# Editing a nanobody against the putative mono-oxygenase ydhR

The starting design is a 122-residue nanobody that sits across loops and helices of its target, the putative mono-oxygenase ydhR from Actinomycetes. All structures and changes in binding described here come from computation rather than measurement.

Target sequence: MRIRIVTFGLTIPVESYNAHAVQIAPEFTAWPGLLGKWWLSDTVSATFGGVYLFASRRDADRSRETGLFQGLFANPALKDITVQEYDVLDTATAITAPTTQTSALQETP

Starting design: EVQLVESGGGLVQPGGSLTLSCAASGFTFSDYVMAWYRQAPGKKRELVAGISLDGSAKYMDSVKGRFTISRDNAKNSVYLQMNSLRAEDTAVYYCARVDDFFGFFNPNGLSWGQGTLVTVSS

The predicted pose of the binder on its target:
Amino acid sequence: MRIRIVTFGLTIPVESYNAHAVQIAPEFTAWPGLLGKWWLSDTVSATFGGVYLFASRRDADRSRETGLFQGLFANPALKDITVQEYDVLDTATAITAPTTQTSALQETP
Amino acid sequence: EVQLVESGGGLVQPGGSLTLSCAASGFTFSDYVMAWYRQAPGKKRELVAGISLDGSAKYMDSVKGRFTISRDNAKNSVYLQMNSLRAEDTAVYYCARVDDFFGFFNPNGLSWGQGTLVTVSS
């Protein structure tokens, strides 16, 4: 599995970001190999963004070619964008993952 | 009703400069992200620059360092200063209001002006 961590600040109100994030979230359900996305809205540190779990590095790489990903960098409402990606230690993660993550990684009934 | 009226287009020589203006009415201008798009003959309409509520701006790579987007919330206006113009900058330029926060890639998420023609030719 592959993780992507995207963080950014906002040039718009947090409530506007939160509302629009809910509106666009369904678009990410069409991403091949996206197993989950955690949306960040940490007003204390002024940090927003997403943590993405991909089934493979290839799925993560393909997602960078999408309009949703490329549009991130074109959007003047976002500032100080960082993107970091990491391979997952799948065996250890399977031990600590919730039932949803473990079911997706281990087997189909 | 939302109205966006572009002006300042015209014929200019390569290396020249032009300032485009967009007068907005029918909405609370200061609440919206604004953008400039352009469409060259036979091409798709493309994002040139966007500006957020606080004046933070972003540009497509081909215009960085040459174009400057700005806004004046007191005048309900957005501007595009175009410097060091090239033949490939020839297009109809459109002012847009961003209706959907992620609408830069969804035409239905934008409200458009009528456009102003910029021609860069020697």
């Amino acid at each position: 599995m592959r993780i992507r961590i995207v963080t950014f600040g906002l040039t718009i109100p947090v409530e506007s970001y939160n509302a629009h994030a809910v509106q666009i979230a369904p678009e990410f359900t069409a991403w091949p190999g996206l197993l989950g996305k955690w949306w960040l809205s940490d007003t204390v540190s002024a940090t927003f963004g997403g943590v993405y779990l991909f089934a493979s590095r290839r799925d993560a790489d393909r997602s960078r070619e999408t309009g949703l990903f490329q549009g991130l960098f074109a959007n003047p409402a976002l500032k100080d964008i960082t993107v970091q990606e990491y391979d997952v230690l799948d065996t250890a993660t399977a031990i600590t993952a919730p039932t949803t993550q473990t079911s997706a990684l281990q087997e189909t009934p | 009703e939302v109205q966006l009226v572009e002006s300042g287009g015209g014929l200019v020589q390569p290396g020249g400069s032009l300032t485009l203006s967009c007068a907005a009415s029918g909405f609370t201008f200061s609440d919206y992200v604004m953008a400039w798009y352009r469409q060259a003959p036979g091409k798709k309409r493309e994002l040139v620059a966007g500006i957020s509520l606080d004046g933070s701006a972003k540009y497509m790579d081909s215009v960085k360092g040459r174009f400057t987007i700005s806004r004046d919330n007191a005048k309900n206006s957005v501007y595009l200063q175009m410097n060091s113009l090239r033949a490939e900058d020839t297009a109809v330029y459109y002012c847009a209001r961003v209706d959907d926060f992620f609408g830069f890639f969804n035409p239905n998420g934008l409200s458009w002006g009528q456009g102003t023609l910029v021609t860069v030719s020697s």

Residues are numbered sequentially along each chain, with no antibody scheme.

Of the binder's variable loops, CDR1 rests Val33 on target Pro76. In CDR2, Ser52 hydrogen-bonds to target Thr11, and Lys58 to the backbone of target Asn75 and Leu78. CDR3 spreads Phe101, Phe102, Phe104 and Phe105 over the target's Pro76 loop and its helices around His20 and Gly71. This design is the first running best.

## Val33 to Ile and Asp54 to Asn

Is binding gained or reduced with Val33 to Ile in CDR1 and Asp54 to Asn in CDR2?

Prediction: Neither; it is about unchanged. Val33 lies against target Pro76 and Asp54 against target Thr11, whereas their replacements only graze those spots. Similar side-chain shapes may explain the tolerance. The starting design stays.

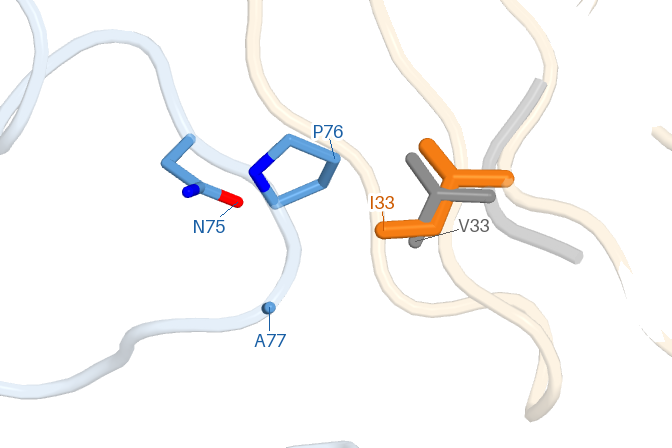
Val33 to Ile near target Asn75, Pro76 and Ala77, with the old side chain gray, the new one orange and target residues blue. Throughout, dashed lines are the polar contacts of just the one model drawn; the discussion ignores those that don't recur across predictions.

## Ser52 to Thr and Asp54 to Glu

Would one anticipate weaker binding with Ser52 to Thr and Asp54 to Glu, both in CDR2?

Prediction: Yes, far weaker. Both original residues meet target Thr11, and Ser52 also touches target Pro76. The candidate cannot be placed reliably on the target. Added bulk may crowd this spot, but the pair does not show which edit is responsible.

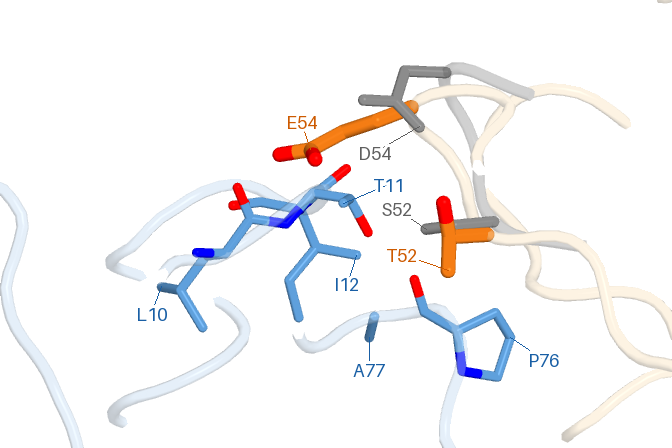
Ser52 to Thr and Asp54 to Glu, overlaid on the earlier pose near target Thr11 and Pro76.

## Ile51 to Tyr

Could you tell me whether Ile51 to Tyr, in CDR2, improves affinity?

Prediction: No, affinity drops sharply, and no dependable binding arrangement emerges. Ile51 only brushes target Pro76, so its contacts do not explain the loss. An aromatic ring might disturb how CDR2 is supported.

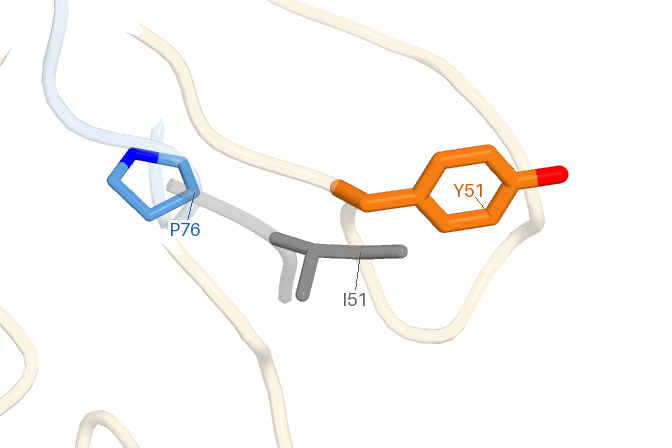
Ile51 to Tyr beside target Pro76.

## Asp54 to Glu

Should I expect Asp54 to Glu alone to leave binding intact, or change it?

Prediction: Change it, much for the worse. Aspartate rests on target Thr11, while the glutamate candidate has no trustworthy placement. Glutamate keeps the charge and the tolerated asparagine keeps the size, so length is the likelier problem. This edit could also account for the loss when paired with Ser52 to Thr.

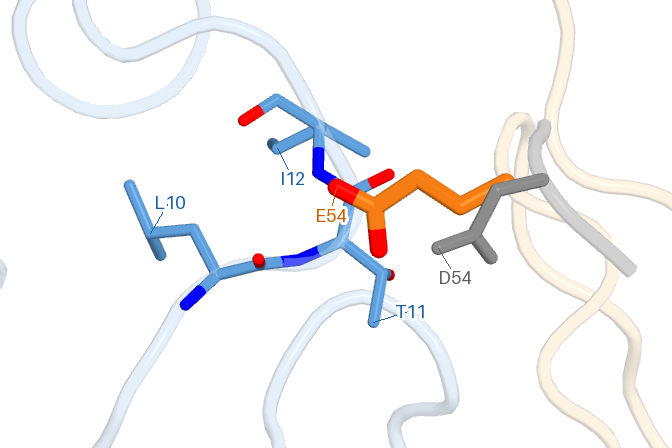
Asp54 to Glu, overlaid on the earlier pose near target Leu10, Thr11 and Ile12.

## Val33 to Lys

Is Val33 to Lys, in CDR1, positive, negative or null for affinity?

Prediction: Strongly negative, most likely. Valine offers a nonpolar surface to the ring of target Pro76, and with lysine the binder's position becomes uncertain. Since isoleucine is tolerated, the site probably suits a compact hydrophobic group better than a long, charged one.

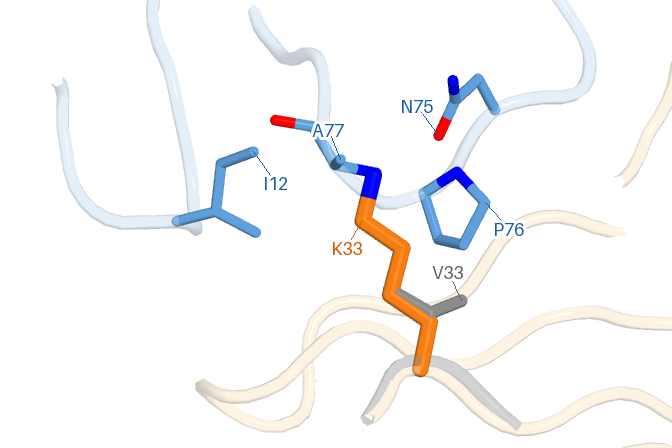
Val33 to Lys, overlaid on the earlier pose near target Ile12 and Pro76.

## Ser52 to Asp and Lys58 to Leu

Is binding gained or reduced with Ser52 to Asp and Lys58 to Leu in CDR2?

Prediction: Greatly reduced, with no convincing fit to the target. Leucine cannot make lysine's hydrogen bonds to the backbone of target Asn75 and Leu78, and aspartate puts a charge where serine bonds to target Thr11. Either edit could be responsible.

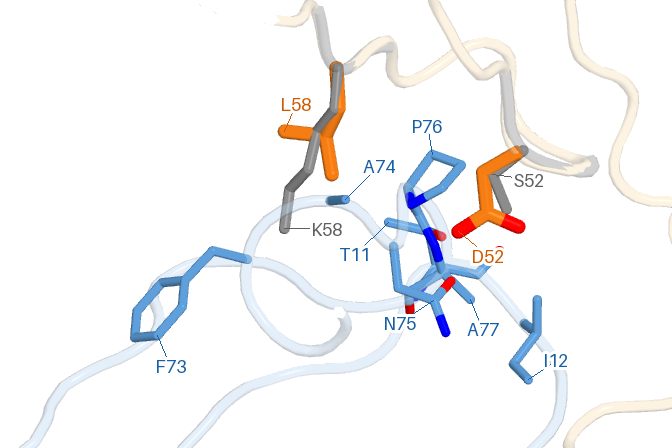
Ser52 to Asp and Lys58 to Leu, overlaid on the earlier pose near target Thr11, Asn75 and Pro76.

## Asp100 to Thr and Gly109 to Tyr

Would one anticipate a candidate with Asp100 to Thr and Gly109 to Tyr, both in CDR3, to bind less well than the running best?

Prediction: No, better binding is anticipated. Gly109 has no lasting contact, but tyrosine lies against the target helix at Ile24 and Glu27 and hydrogen-bonds to Glu27. Thr100, like the aspartate, only skims the target. The backbone of binder Phe101 also gains a hydrogen bond to target His20. The contacts point toward tyrosine, though this candidate cannot separate the edits. Both are carried forward.

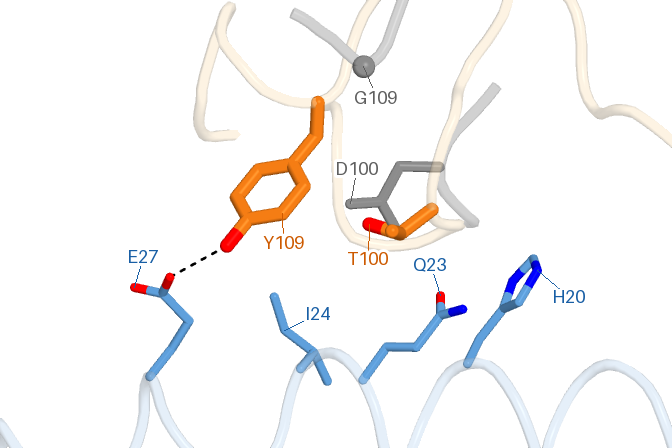
Asp100 to Thr and Gly109 to Tyr beside target His20, Gln23, Ile24 and Glu27.

## Ile51 to Met

Could you tell me whether Ile51 to Met, in CDR2, improves affinity?

Prediction: No, it falls steeply, and the binder's placement is unclear. Isoleucine's faint contact with target Pro76 again explains little. With both methionine and tyrosine disfavored, the loop may depend on isoleucine's branched shape.

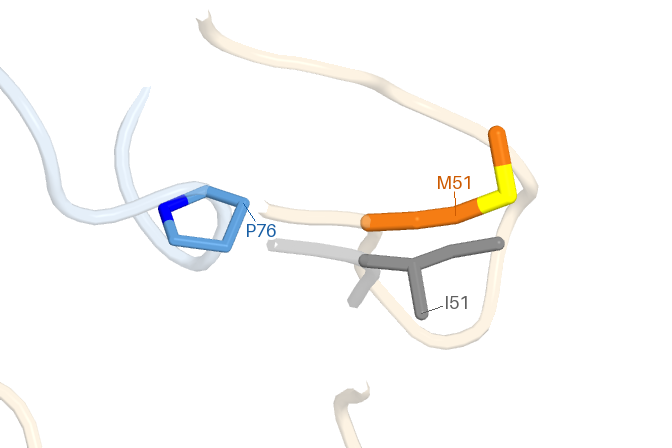
Ile51 to Met beside target Pro76.

## Gly50 to Phe

Should I expect Gly50 to Phe, in CDR2, to leave binding intact, or change it?

Prediction: Change it, greatly for the worse. Glycine just reaches target Pro76, and the candidate yields no reliable complex. There is probably no room for a ring where glycine has only a hydrogen.

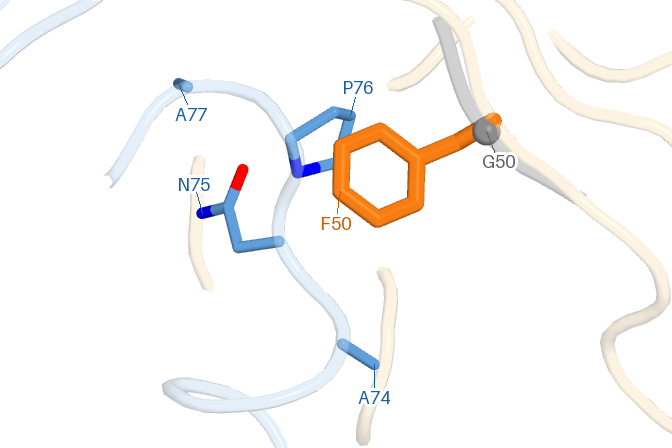
Gly50 to Phe, overlaid on the earlier pose near target Ala74 through Ala77.

## Phe105 to Gly

How would you rate Phe105 to Gly, in CDR3, for affinity: positive, negative or null?

Prediction: Null, most likely. The ring leans on target Ile24, Gly67 and Leu68, whereas glycine merely grazes Gly67. Binder Lys58 gains a hydrogen bond to the backbone of target Phe73. That may compensate, or the ring may simply contribute little. The running best keeps Phe105.

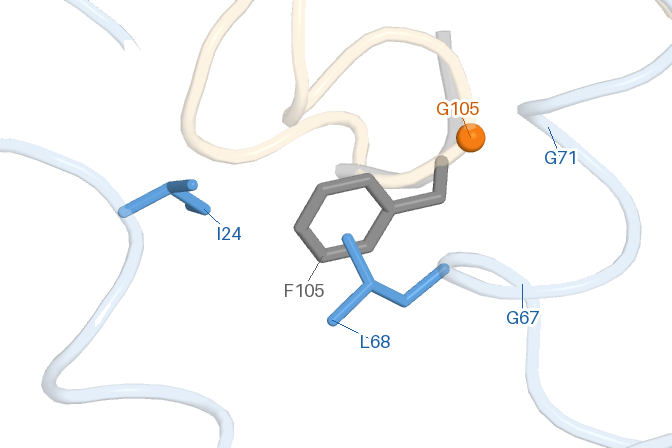
Phe105 to Gly beside target Ile24, Gly67, Leu68 and Gly71.

## Tyr109 to Ser

Is binding gained or reduced with Tyr109 to Ser in CDR3?

Prediction: Reduced. The contacts with target Ile24 and Glu27 disappear, as does the backbone hydrogen bond from binder Phe101 to target His20. Serine has a hydroxyl but apparently lacks the reach and surface of tyrosine's ring. Tyr109 stays.

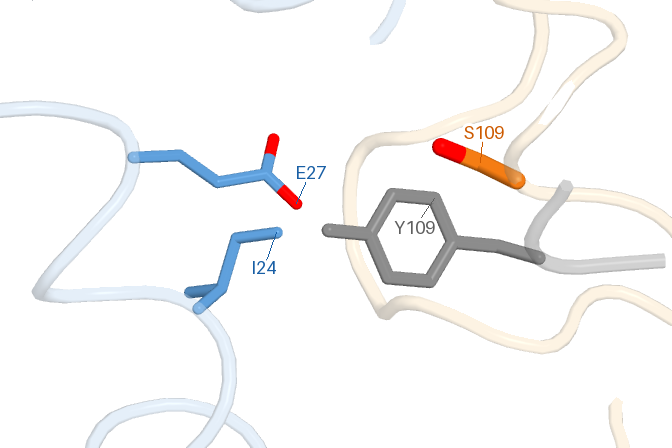
Tyr109 to Ser beside target Ile24 and Glu27.

## Phe101 to Ile

Would one anticipate weaker binding with Phe101 to Ile in CDR3?

Prediction: No, one would anticipate better binding. Isoleucine gives up the ring's packing against target Tyr17, Asn75 and Leu78, but meets Ile12, His20 and Ala77 and keeps the backbone hydrogen bonds to His20 and Asn75. Binder Leu53 leaves target Ile12, while binder Phe102 gains target Phe8, His20 and Leu78. The smaller side chain may let its neighbor settle more closely. Ile101 joins the running best.

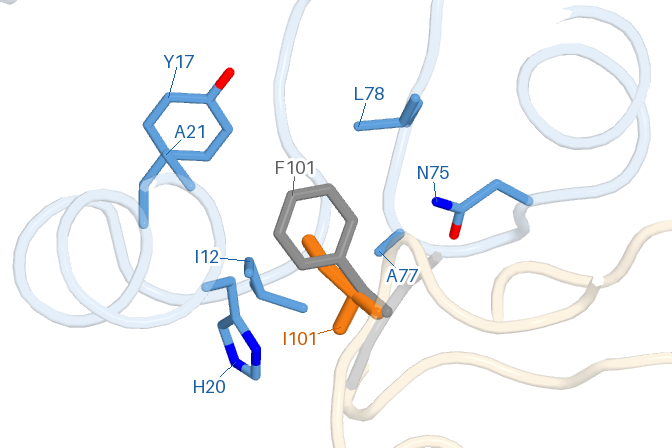
Phe101 to Ile among target Ile12, Tyr17, His20, Asn75, Ala77 and Leu78.

## Val33 to Ile and Ile101 to Phe

Could you tell me whether Val33 to Ile in CDR1, with Ile101 to Phe in CDR3, improves affinity?

Prediction: No, affinity drops. Ile33 adds target Ala77 to its Pro76 contact. The restored Phe101 reclaims target Tyr17 and Leu78, and binder Phe102 loses these along with target Phe8. The preceding candidate suggests that the returning ring is the cause. Neither edit is kept.

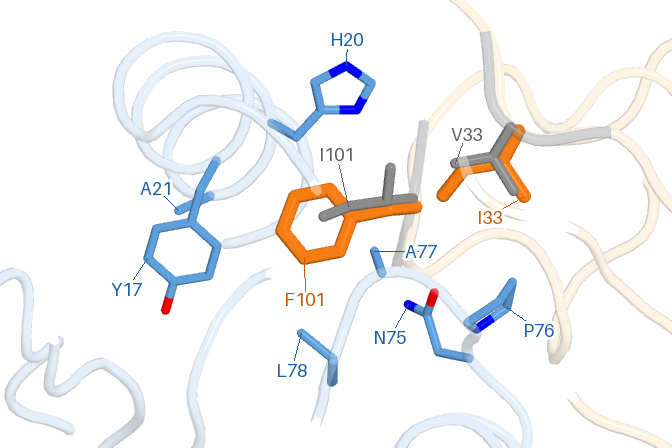
Val33 to Ile and Ile101 to Phe near target Tyr17, His20, Pro76 and Leu78.

## Thr100 to Asn

Should I expect Thr100 to Asn, in CDR3, to leave binding intact, or change it?

Prediction: Change it, for the better. Asparagine retains threonine's hydrogen bond to target Gln23, adds one to the backbone of His20, and nestles against His20 and Ile24. Its longer amide probably reaches this helix more easily. Nearby, binder Phe102 trades target Phe8 and Leu78 for Trp39, and binder Leu53 regains target Ile12. Asn100 is carried forward.

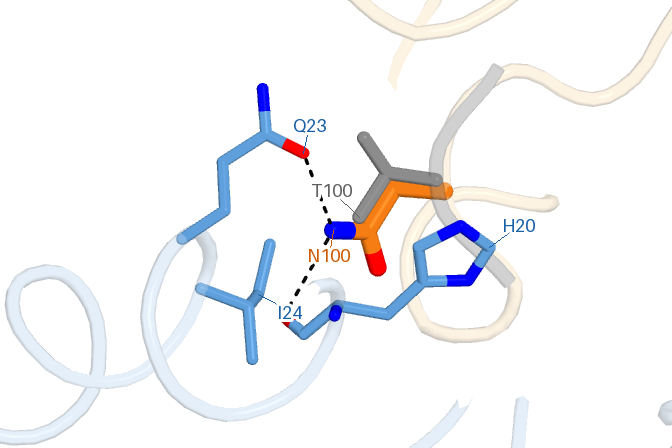
Thr100 to Asn beside target His20, Gln23 and Ile24.

## Phe104 to Leu and Phe105 to Gly

Are the CDR3 edits Phe104 to Leu and Phe105 to Gly together positive, negative or null for affinity?

Prediction: Null, most likely. Leu104 holds target Asn75 but loses Pro76, and Gly105 lets go of target Gly67 and Gly71. Both rings therefore seem peripheral. The running best is unchanged.

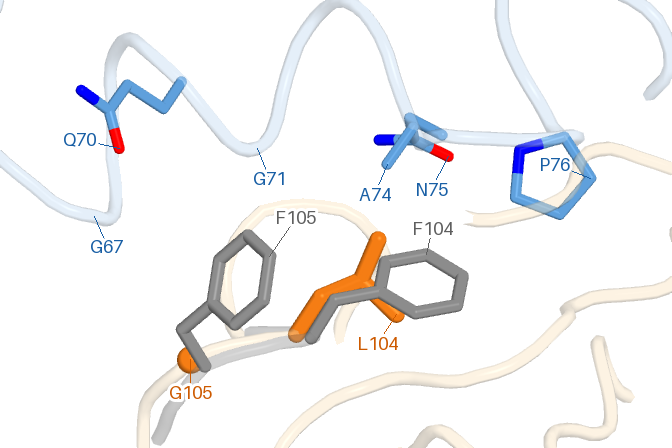
Phe104 to Leu and Phe105 to Gly near target Gly67, Gly71, Asn75 and Pro76.

## Phe105 to Leu

Is binding gained or reduced with Phe105 to Leu in CDR3?

Prediction: Neither; it stays about level. Leucine covers target Gly67 and Gly71 as the ring does, and adds Gln70. As glycine is also tolerated here, covering this helix appears to matter little. The edit is not adopted.

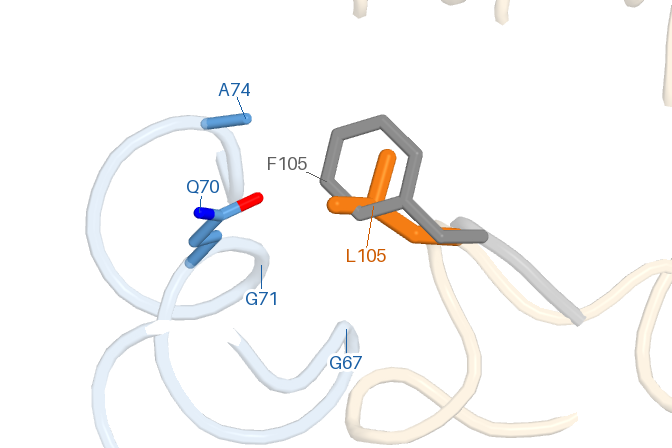
Phe105 to Leu beside target Gly67, Gln70, Gly71 and Ala74.

## What this target wants from a binder

The overall best carries Asp100 to Asn, Phe101 to Ile and Gly109 to Tyr. It is predicted to bind far better than the start, with a confidently modelled interface.

Final design: EVQLVESGGGLVQPGGSLTLSCAASGFTFSDYVMAWYRQAPGKKRELVAGISLDGSAKYMDSVKGRFTISRDNAKNSVYLQMNSLRAEDTAVYYCARVDNIFGFFNPNYLSWGQGTLVTVSS

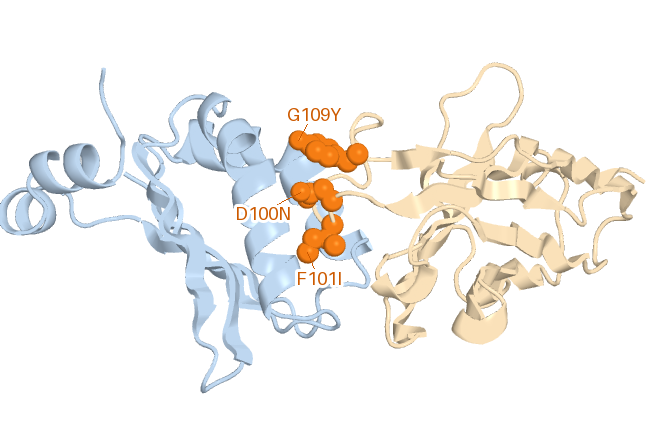
The final complex, with the target pale blue, the binder pale orange and side chains that differ from the start as orange spheres.

The predictions favor a CDR3 fitted to the target helix around His20, Ile24 and Glu27. On the binder, that means a hydrogen-bonding amide at 100, a branched hydrophobic residue at 101 that leaves room for Phe102, and a tyrosine at 109 to reach target Glu27. Binder positions 104 and 105 accept smaller side chains with little predicted change.

Against the target loops at Thr11 and Pro76, the predictions favor keeping binder Gly50 and Ile51, a compact hydrophobic residue at 33 and a short polar one at 54. Binder Ser52 and Lys58 supply hydrogen bonds that look worth preserving, although neither is edited alone. The predictions disfavor bulk at 50, tyrosine or methionine at 51, extra length at 54, lysine at 33 and a small residue at 109.